# Reading an antibody interface on an RNA polymerase sigma factor

Our target is an RNA polymerase sigma factor, or a domain of one, from the family of proteins that direct bacterial RNA polymerase to promoters. The site is mostly helical, with adjoining loops, and mixes charged and hydrophobic side chains.

Here is the target sequence: MGASTNKPDQHLRYEAQYKLDGPDGVKALLADYTTLRQRRFLGDMAACDILIDLERAIELAALTGKQYKALRLVYFDDLSQTQAGASLGVRQDVVAQHIAVAVNKIADIYYYWASHGEGYGYTKGAI

And here is our starting binder, an antibody Fv: VH: EVQLVESGGGLVKPGGSLRLSCAASGFTSPNPLIHWVRQTPEKRLEWVATIRLGTGDTYFPDSVKGRFTISRDNAKNSLYLQMNSLRAEDTAVYYCARLFYSFYGRTRGYKAVWGQGTTVTVSS VL: DIVMTQTPLSLSVTPGQPASISCKSSQRLTTPFGRNFLNWYLQKPGQSPQLLIYYASSRASGVPDRFSGSGSGTDFTLKISRVEAEDVGVYYCMQTLTVEPTFGGGTKVEIK

A model of the two together, with the target as the first chain:
Amino acid sequence: MGASTNKPDQHLRYEAQYKLDGPDGVKALLADYTTLRQRRFLGDMAACDILIDLERAIELAALTGKQYKALRLVYFDDLSQTQAGASLGVRQDVVAQHIAVAVNKIADIYYYWASHGEGYGYTKGAI
Amino acid sequence: EVQLVESGGGLVKPGGSLRLSCAASGFTSPNPLIHWVRQTPEKRLEWVATIRLGTGDTYFPDSVKGRFTISRDNAKNSLYLQMNSLRAEDTAVYYCARLFYSFYGRTRGYKAVWGQGTTVTVSS
Amino acid sequence: DIVMTQTPLSLSVTPGQPASISCKSSQRLTTPFGRNFLNWYLQKPGQSPQLLIYYASSRASGVPDRFSGSGSGTDFTLKISRVEAEDVGVYYCMQTLTVEPTFGGGTKVEIK
Repeated sequence: MGASTNKPDQHLRYEAQYKLDGPDGVKALLADYTTLRQRRFLGDMAACDILIDLERAIELAALTGKQYKALRLVYFDDLSQTQAGASLGVRQDVVAQHIAVAVNKIADIYYYWASHGEGYGYTKGAI
Repeated sequence: EVQLVESGGGLVKPGGSLRLSCAASGFTSPNPLIHWVRQTPEKRLEWVATIRLGTGDTYFPDSVKGRFTISRDNAKNSLYLQMNSLRAEDTAVYYCARLFYSFYGRTRGYKAVWGQGTTVTVSS
Repeated sequence: DIVMTQTPLSLSVTPGQPASISCKSSQRLTTPFGRNFLNWYLQKPGQSPQLLIYYASSRASGVPDRFSGSGSGTDFTLKISRVEAEDVGVYYCMQTLTVEPTFGGGTKVEIK
């Protein structure tokens, strides 16, 4: 019975864990990127799904060049905000502002999906 | 389907102003991005403005910032590019376009839409 | 700003022969998820630009399979395996990574 650790409603579990229609949940998901990549490599289908959705949300958010680069440097290249600032030619507080805007734009996409029955919600026929 | 039709081009003297219109139809989403792109006589394509229709957020390159503004009339499904302090280098065919087609939620697919263009000539 | 450098500026091609167009970007267009945010457009004489390739290698609807796109990172290529008369026009690459799109300078393709 090795399936006792896998639950049939995995995407509901991730929705509750991250609360992706708000910025704190999006930041938590971004912070877990490396762990989720490892779980995907090991065959975790829910990790595959949430990473596909994250890629799509970032694409749809239509970030500016500075917002995208700040997000990439800090969450994907593992730089501190100070190191990212050096790379961008700005202070750390400017990096933090770019990330805050980027995260809000991404959260707006997840909110749109949830509002139109395309998100991590359970509501049947909500569309 | 999405259709974009530009109008309002013409001949204008340097320092003058002109307002372009883009009539947009067939949108099924409240928050698409719409772009203005111009093509110079040398056939270079240059981005000049973007608006996110749902929020009204606008974006401009430095070359036109402060001289160009974009507005909308949602009741008429129309966008307006107001161009002030025009220069000879603003001479171009102006297109409105949807460059990022992926607004229909999580659906995969890609379709760009460009209008037919409207010509702006800035000369003395 | 992401600068897009497109070469050559023009090509004169014998009908039925291949053509290759290069596009290089000043920043990586490949995201951490592996997708390439680079499109190719063709503008035929007297027409608006039309999409040929999106995500560097995916053909748009109705585009013949003699058109293929490849590349990643900062280096991208459009290939036409056998150029036909209807393929004449100006080809552009465009990055779609950010809300601030930028275009290559264009490559005029002619039949000689």

Numbering runs sequentially along each chain, without an antibody scheme, and binder residues carry a VH or VL label. Nobody has measured binding here; every structure and outcome is a computed prediction.

At the start, CDR-H3 lies against target Asp53, Arg56 and Trp113. CDR-L1 covers a patch around target Tyr33, Glu55 and Phe76, while CDR-L3 follows the target from Ala62 to Tyr68. A script chooses the mutations, and each candidate is built on, and compared with, the best design so far, which we call the incumbent.

## 1. VH R108K and VL R35T

VH R108K with VL R35T is likely to be very detrimental to binding, relative to the incumbent. Beforehand, VH Arg108 rests against target Arg56 despite their like charges, and VL Arg35 forms a salt bridge with target Glu55. The candidate cannot be placed reliably, so we have no new contacts to read. Threonine cannot replace that bridge, but either mutation could be responsible.

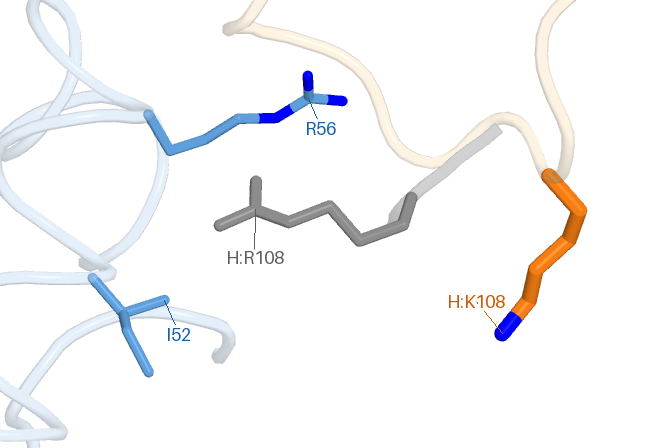
VH R108K is overlaid on the incumbent's pose, with the old side chain gray, the new one orange, and target Ile52 and Arg56 blue. Each close-up shows one of several predicted models, with close polar atoms joined by dashes; only those that persist from model to model count as bonds in the text.

## 2. VL P32Y

Relative to the incumbent, VL P32Y is predicted to bind far worse. VL Pro32 nestles against target Arg72 and Phe76, and its backbone hydrogen-bonds to target Tyr33. With tyrosine, no dependable complex emerges. Proline is compact and restricts the backbone, so we may be losing both a close fit and a useful loop shape.

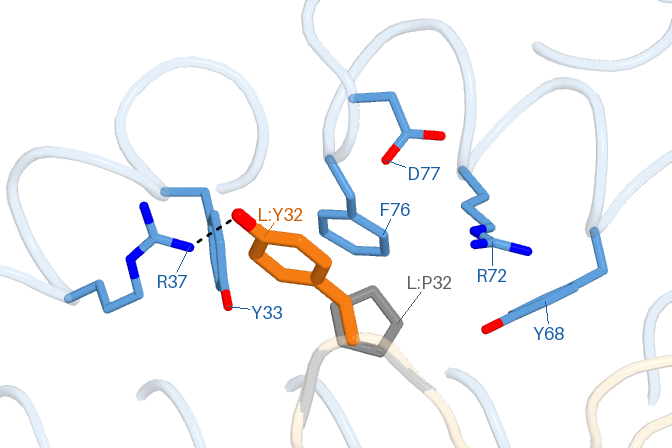
VL P32Y appears with target Tyr33, Arg72 and Phe76.

## 3. VH G105E

VH G105E seems to diminish predicted affinity sharply. VH Gly105 only grazes target Arg56, Leu60, Trp113 and Glu118, and the glutamate variant has no trustworthy placement. Perhaps a negative charge is unwelcome near target Glu118, or the long side chain crowds the loop. The starting design remains our incumbent.

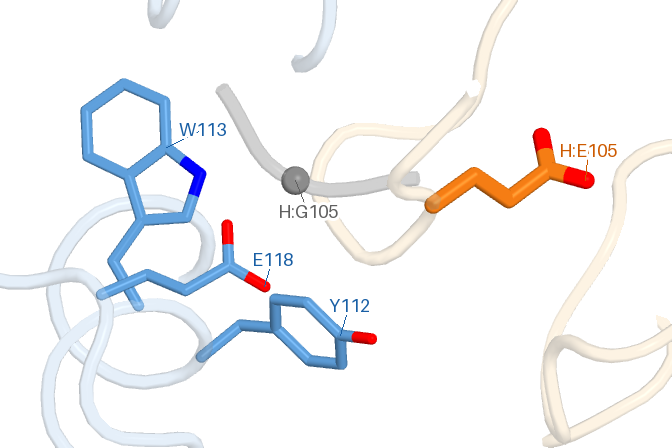
VH G105E is overlaid on the incumbent's pose beside target Tyr112, Trp113 and Glu118.

## 4. VH G105T and VH R106K

In the variant with VH G105T and VH R106K, predicted recognition of the target improves over the incumbent. Where glycine made only glancing contact, VH Thr105 leans on target Glu118 and hydrogen-bonds through its backbone to target Arg56. VH Lys106 keeps the arginine's salt bridge to target Asp53 and its contact with Trp113, adding packing against Asp53 and a hydrogen bond to the Glu118 backbone.

The loop appears better seated, though this comparison cannot divide the credit. We carry both mutations forward.

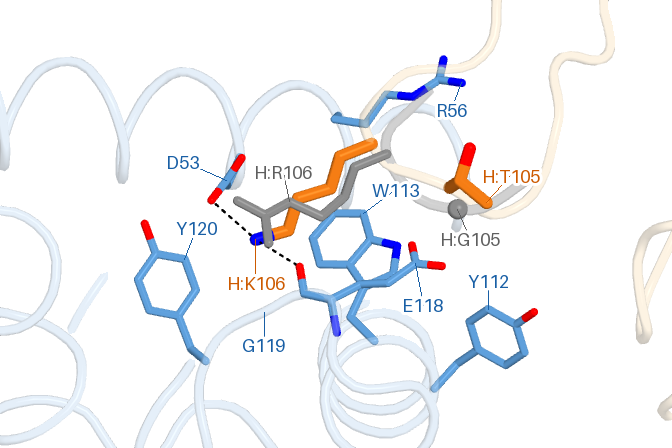
VH G105T and R106K appear among target Asp53, Arg56, Trp113 and Glu118.

## 5. VL P32E and VL R35A

This candidate pairs VL P32E with VL R35A, and the prediction classes it as strongly affinity-reducing. We give up the proline against target Arg72 and Phe76, along with the salt bridge to target Glu55. You might imagine the new glutamate pairing with target Arg72, but there is no reliable arrangement to support that idea.

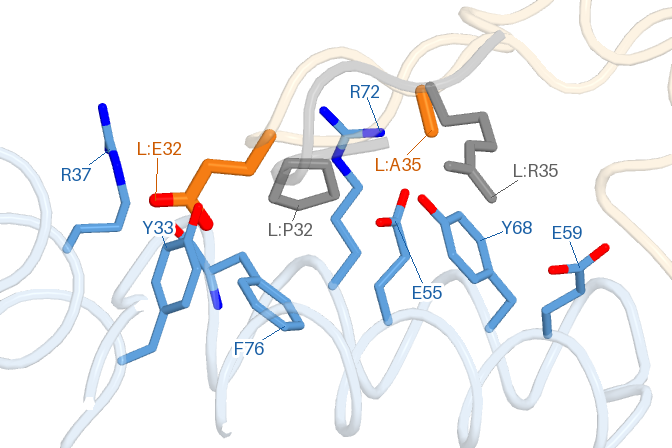
VL P32E and R35A are superimposed on the incumbent's pose near target Tyr33, Glu55, Arg72 and Phe76.

## 6. VL P32F

VL P32F is expected to be highly detrimental to binding, compared with the incumbent. The proline beside target Tyr33, Arg72 and Phe76 is replaced again, and again the binder's position becomes uncertain. Phenylalanine lacks tyrosine's hydroxyl, so that group is unlikely to explain candidate 2. Added bulk or lost backbone restraint would fit both results.

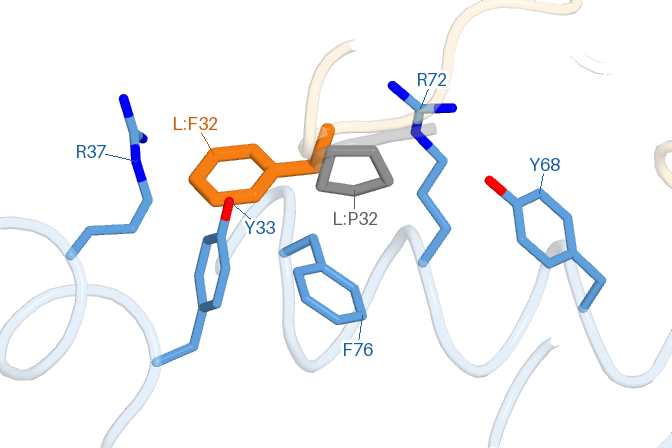
VL P32F is superimposed on the incumbent's pose near target Tyr33, Arg72 and Phe76.

## 7. VH Y104M and VL L97N

Against the incumbent, VH Y104M with VL L97N is predicted to bind much worse. VH Tyr104 lies against target Ile109 and Tyr112, with a backbone hydrogen bond to Trp113, while VL Leu97 touches target Tyr68. The new contacts cannot be assigned. Trading a flat ring for a flexible chain, and a hydrophobic group for an amide, could weaken either patch.

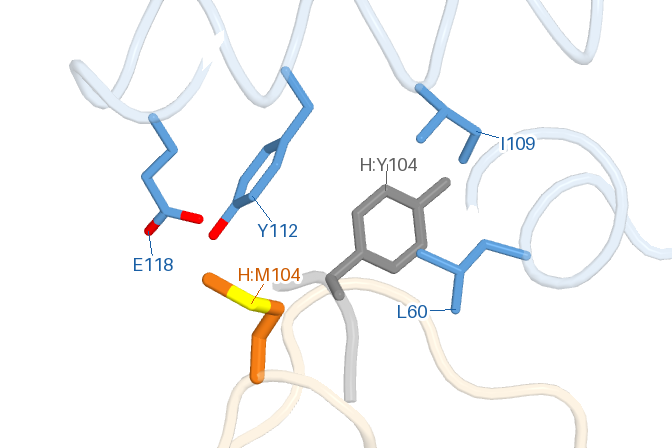
VH Y104M is laid onto the incumbent's pose beside target Leu60, Ile109 and Tyr112.

## 8. VH K106G and VL T31S

VH K106G with VL T31S appears to cut modelled affinity severely. Glycine removes the side chain that pairs with target Asp53 and lies along Trp113. VL Thr31 only brushes target Glu55, Tyr68 and Arg72, and serine retains a hydroxyl. That makes the missing lysine our likelier suspect, although we have neither a credible complex nor separate tests.

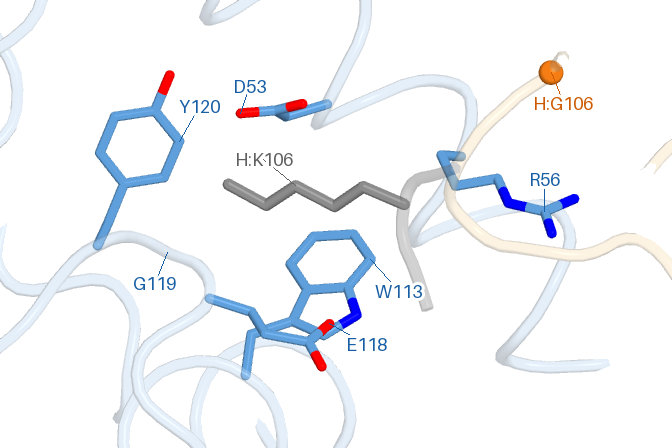
VH K106G is laid onto the incumbent's pose among target Asp53, Trp113 and Glu118.

## 9. VL T98V

With VL T98V, computed recognition of the target is better than in the incumbent. Threonine sits against target Thr64 and Gly65; valine keeps those contacts and also reaches target Tyr68. The side chains are nearly the same shape, with a methyl replacing a hydroxyl, and the more hydrophobic surface plausibly suits the aromatic neighbour. This candidate becomes the incumbent.

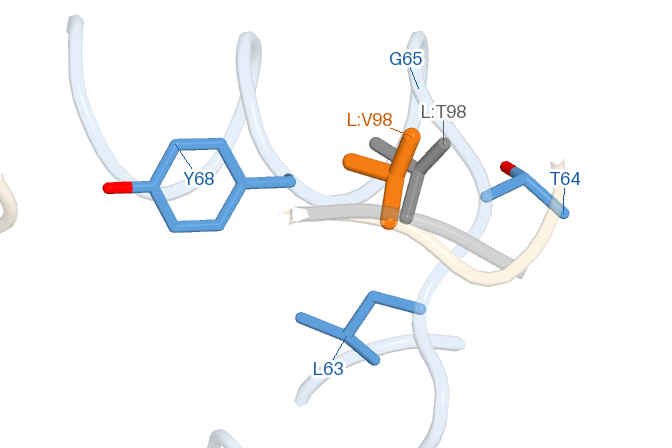
VL T98V appears beside target Thr64, Gly65 and Tyr68.

## 10. VL R28L and VL F33W

For VL R28L with VL F33W, the predicted verdict is a large reduction in affinity. Leucine removes a positive charge near target Arg72, which sounds helpful. But VL Phe33 fits among target Tyr33, Leu51, Leu54, Glu55, Ile58 and Phe76, where tryptophan may be too large. With both changed and the docking unresolved, that remains an inference.

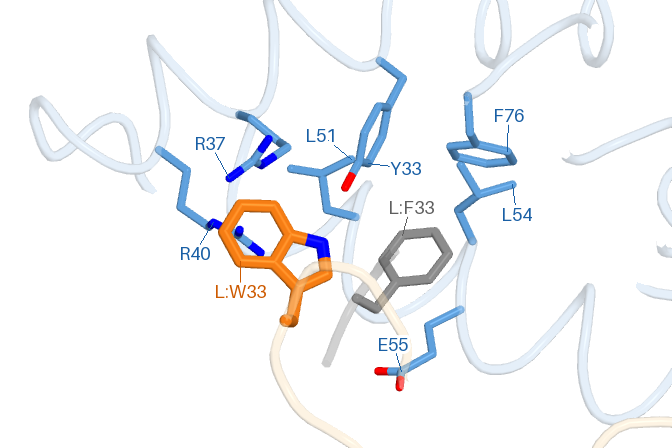
VL F33W is overlaid on the incumbent's pose among target Tyr33, Leu51, Leu54 and Phe76.

## 11. VH Y59F and VH T105D

VH Y59F with VH T105D is expected to harm binding greatly, relative to the incumbent. VH Tyr59 rests on target Thr64, while VH Thr105 bonds through its backbone to target Arg56 and, in this incumbent, touches target Ala126. No convincing complex is obtained. Phenylalanine preserves the ring, whereas aspartate echoes the glutamate of candidate 3, suggesting that acids suit VH position 105 poorly. The lost tyrosine hydroxyl could also matter.

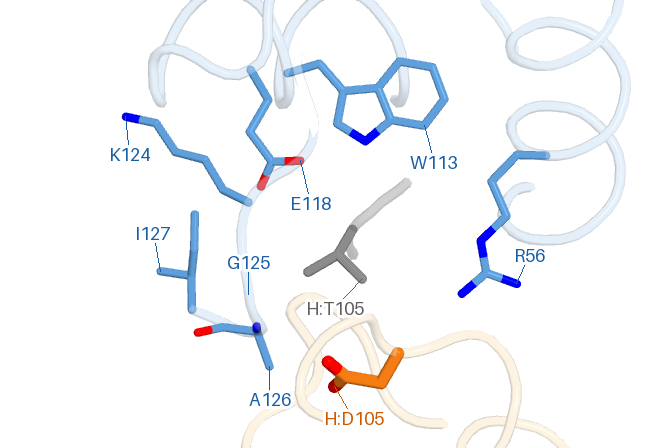
VH T105D is overlaid on the incumbent's pose near target Arg56, Glu118 and Ala126.

## 12. VH Y59R and VH S102T

Compared with the incumbent, VH Y59R with VH S102T is predicted to bind far worse. The arginine still touches target Thr64, and VH position 102 has no persistent contact before or after. Yet the binder shifts: VH Tyr104 loses its packing against target Ile109 and Tyr112, and VH Thr105 loses its backbone bond to target Arg56. The cost seems to fall away from the mutated residues, whose own contacts do not explain the shift.

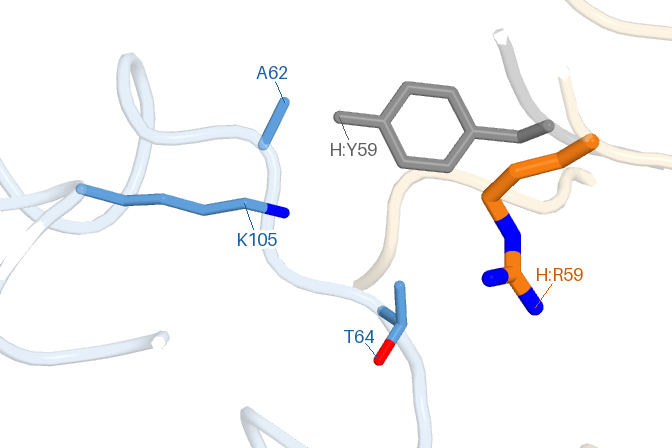
VH Y59R appears with target Ala62, Thr64 and Lys105.

## 13. VH K106R

VH K106R seems to leave predicted affinity about intact. Both side chains form a salt bridge with target Asp53 and lie against Asp53, Trp113 and Glu118. Arginine gives up the hydrogen bond to the target's Glu118 backbone but gains a salt bridge to target Glu15, apparently an even trade. Either long, positive side chain serves in this setting, and the incumbent keeps its lysine.

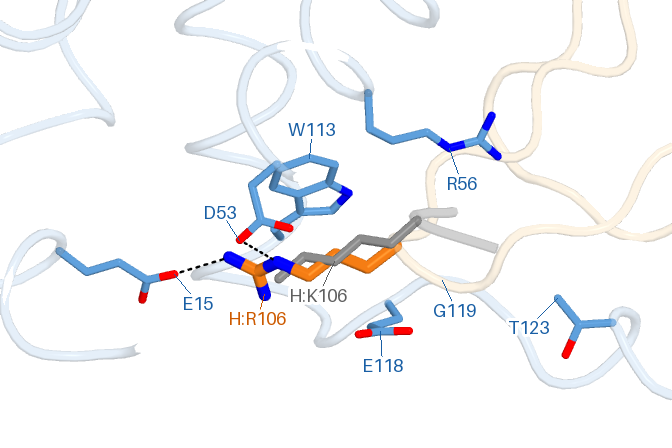
VH K106R appears among target Glu15, Asp53, Trp113 and Glu118.

## 14. VH Y104D and VL P32F

In the variant with VH Y104D and VL P32F, modelled recognition is poorer than in the incumbent. VH Asp104 makes no lasting contact where tyrosine met target Ile109 and Tyr112. VL Phe32 still touches target Tyr33, Arg72 and Phe76, but lacks proline's backbone bond to Tyr33. Elsewhere, target Arg56 loses its bond with VH Thr105 and its packing with VH Arg108, and VL Phe33 loses contact with target Leu51.

Notice that the setback is milder than for VL P32F alone, on an earlier incumbent. The contacts do not tell us why.

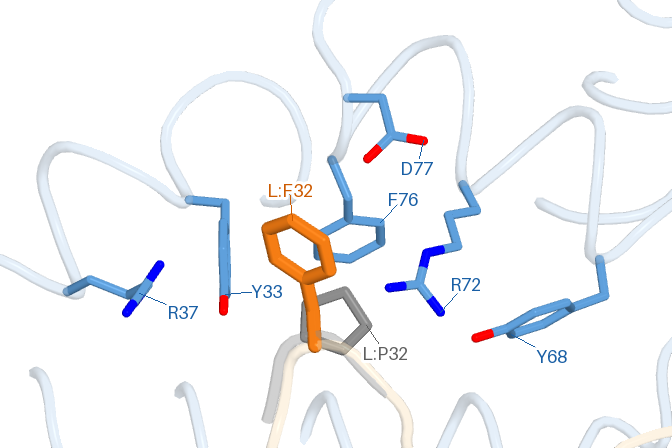
VL P32F appears beside target Tyr33, Arg72 and Phe76.

## 15. VH Y101S and VH T105G

This candidate pairs VH Y101S with VH T105G, and the prediction classes it as affinity-enhancing. VH Tyr101 only skims target Arg56, whereas the smaller serine hydrogen-bonds to it. VH Gly105 gives up threonine's contact with target Ala126 but keeps the backbone bond to Arg56, so that bond does not require threonine.

Smaller residues may let the loop settle around the target's arginine, though neither mutation is tested alone. Both go into the new incumbent.

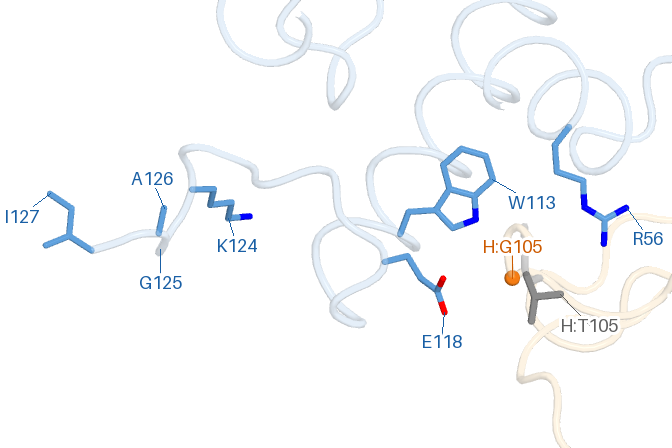
VH T105G appears with target Arg56, Trp113, Glu118 and Ala126.

## 16. VH Y59A and VL E100D

VH Y59A with VL E100D is predicted to be detrimental to binding, relative to the incumbent. VH Tyr59 now both touches target Thr64 and hydrogen-bonds to target Lys105; alanine sustains neither contact. VL Glu100 lies against target Thr64 and bonds to the Gly65 backbone, while the shorter aspartate scarcely reaches Gly65. Both mutations sacrifice reach, which may account for the loss.

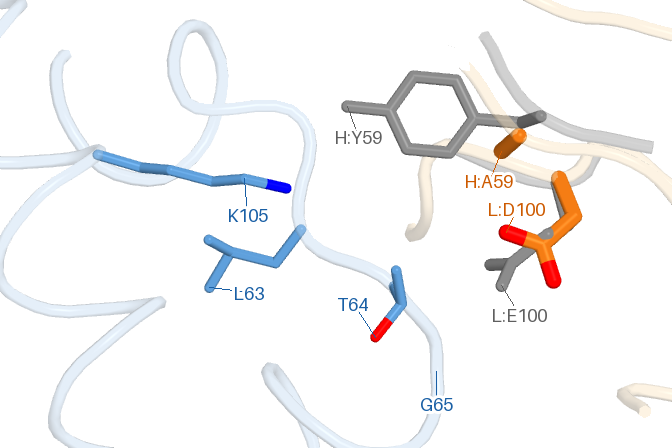
VH Y59A and VL E100D appear near target Thr64, Gly65 and Lys105.

## 17. VL F33M and VL R35I

Relative to the incumbent, VL F33M with VL R35I is expected to bind much worse. Methionine may fill the pocket around target Leu51, Leu54 and Phe76 less well than the phenyl ring, and isoleucine cannot form arginine's salt bridge to target Glu55. The modelled complex is too uncertain to check either idea, and the incumbent stands.

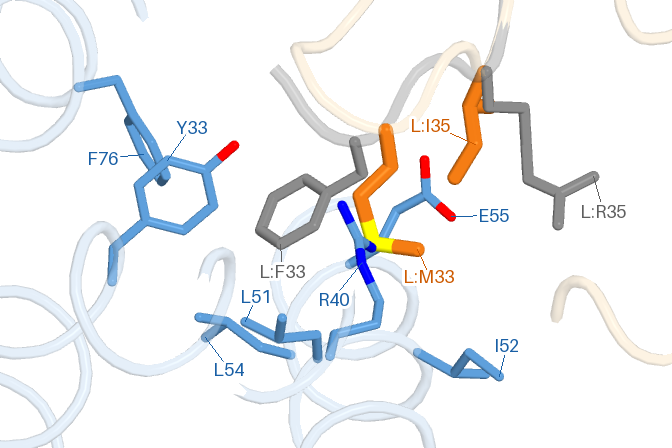
VL F33M and R35I are laid onto the incumbent's pose among target Leu51, Leu54, Glu55 and Phe76.

## The overall best and what this target wants

Candidate 15 is our best design, with predicted binding far better than the start and a confidently modelled interface. It differs from the start by VH Y101S, VH R106K and VL T98V, since VH position 105 has returned to glycine.

Here is its sequence: VH: EVQLVESGGGLVKPGGSLRLSCAASGFTSPNPLIHWVRQTPEKRLEWVATIRLGTGDTYFPDSVKGRFTISRDNAKNSLYLQMNSLRAEDTAVYYCARLFSSFYGKTRGYKAVWGQGTTVTVSS VL: DIVMTQTPLSLSVTPGQPASISCKSSQRLTTPFGRNFLNWYLQKPGQSPQLLIYYASSRASGVPDRFSGSGSGTDFTLKISRVEAEDVGVYYCMQTLVVEPTFGGGTKVEIK

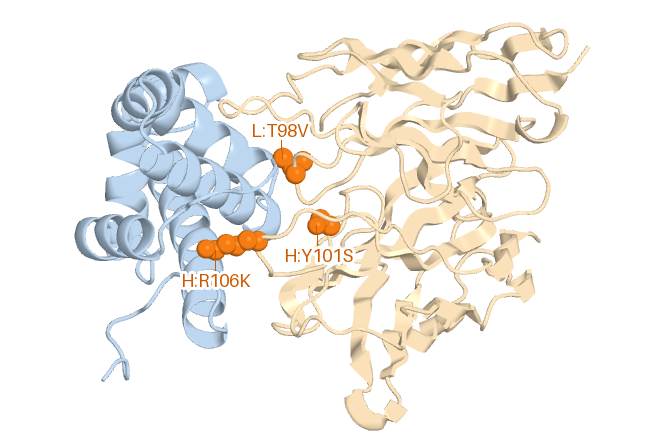
The whole final complex shows the target in pale blue, the binder in pale orange, and the side chains that differ from the start as orange spheres.

So what do the predictions favor? In CDR-H3, they favor lysine or arginine at VH 106, beside target Asp53 and Trp113, and tyrosine at VH 104 against target Ile109 and Tyr112. Target Arg56 is held by hydrogen bonds from the loop's backbone and from a small polar serine at VH 101. Glycine or threonine can serve at VH 105.

In CDR-L1, they favor proline at VL 32, phenylalanine at VL 33 in the hydrophobic pocket, and arginine at VL 35 opposite target Glu55. Around target Thr64 and Tyr68, they favor hydrophobic leucine and valine at VL 97 and 98, with the reach and hydrogen bonding of VL Glu100 and VH Tyr59. Single mutations support the preferences at VL 32, VL 98, VH 105 and VH 106; the others rest on paired changes and are less certain.

The predictions argue against acids at VH 104 or 105, replacing the CDR-L1 proline, reshaping the side chain in the pocket, and giving up the positive partners of target Asp53 and Glu55.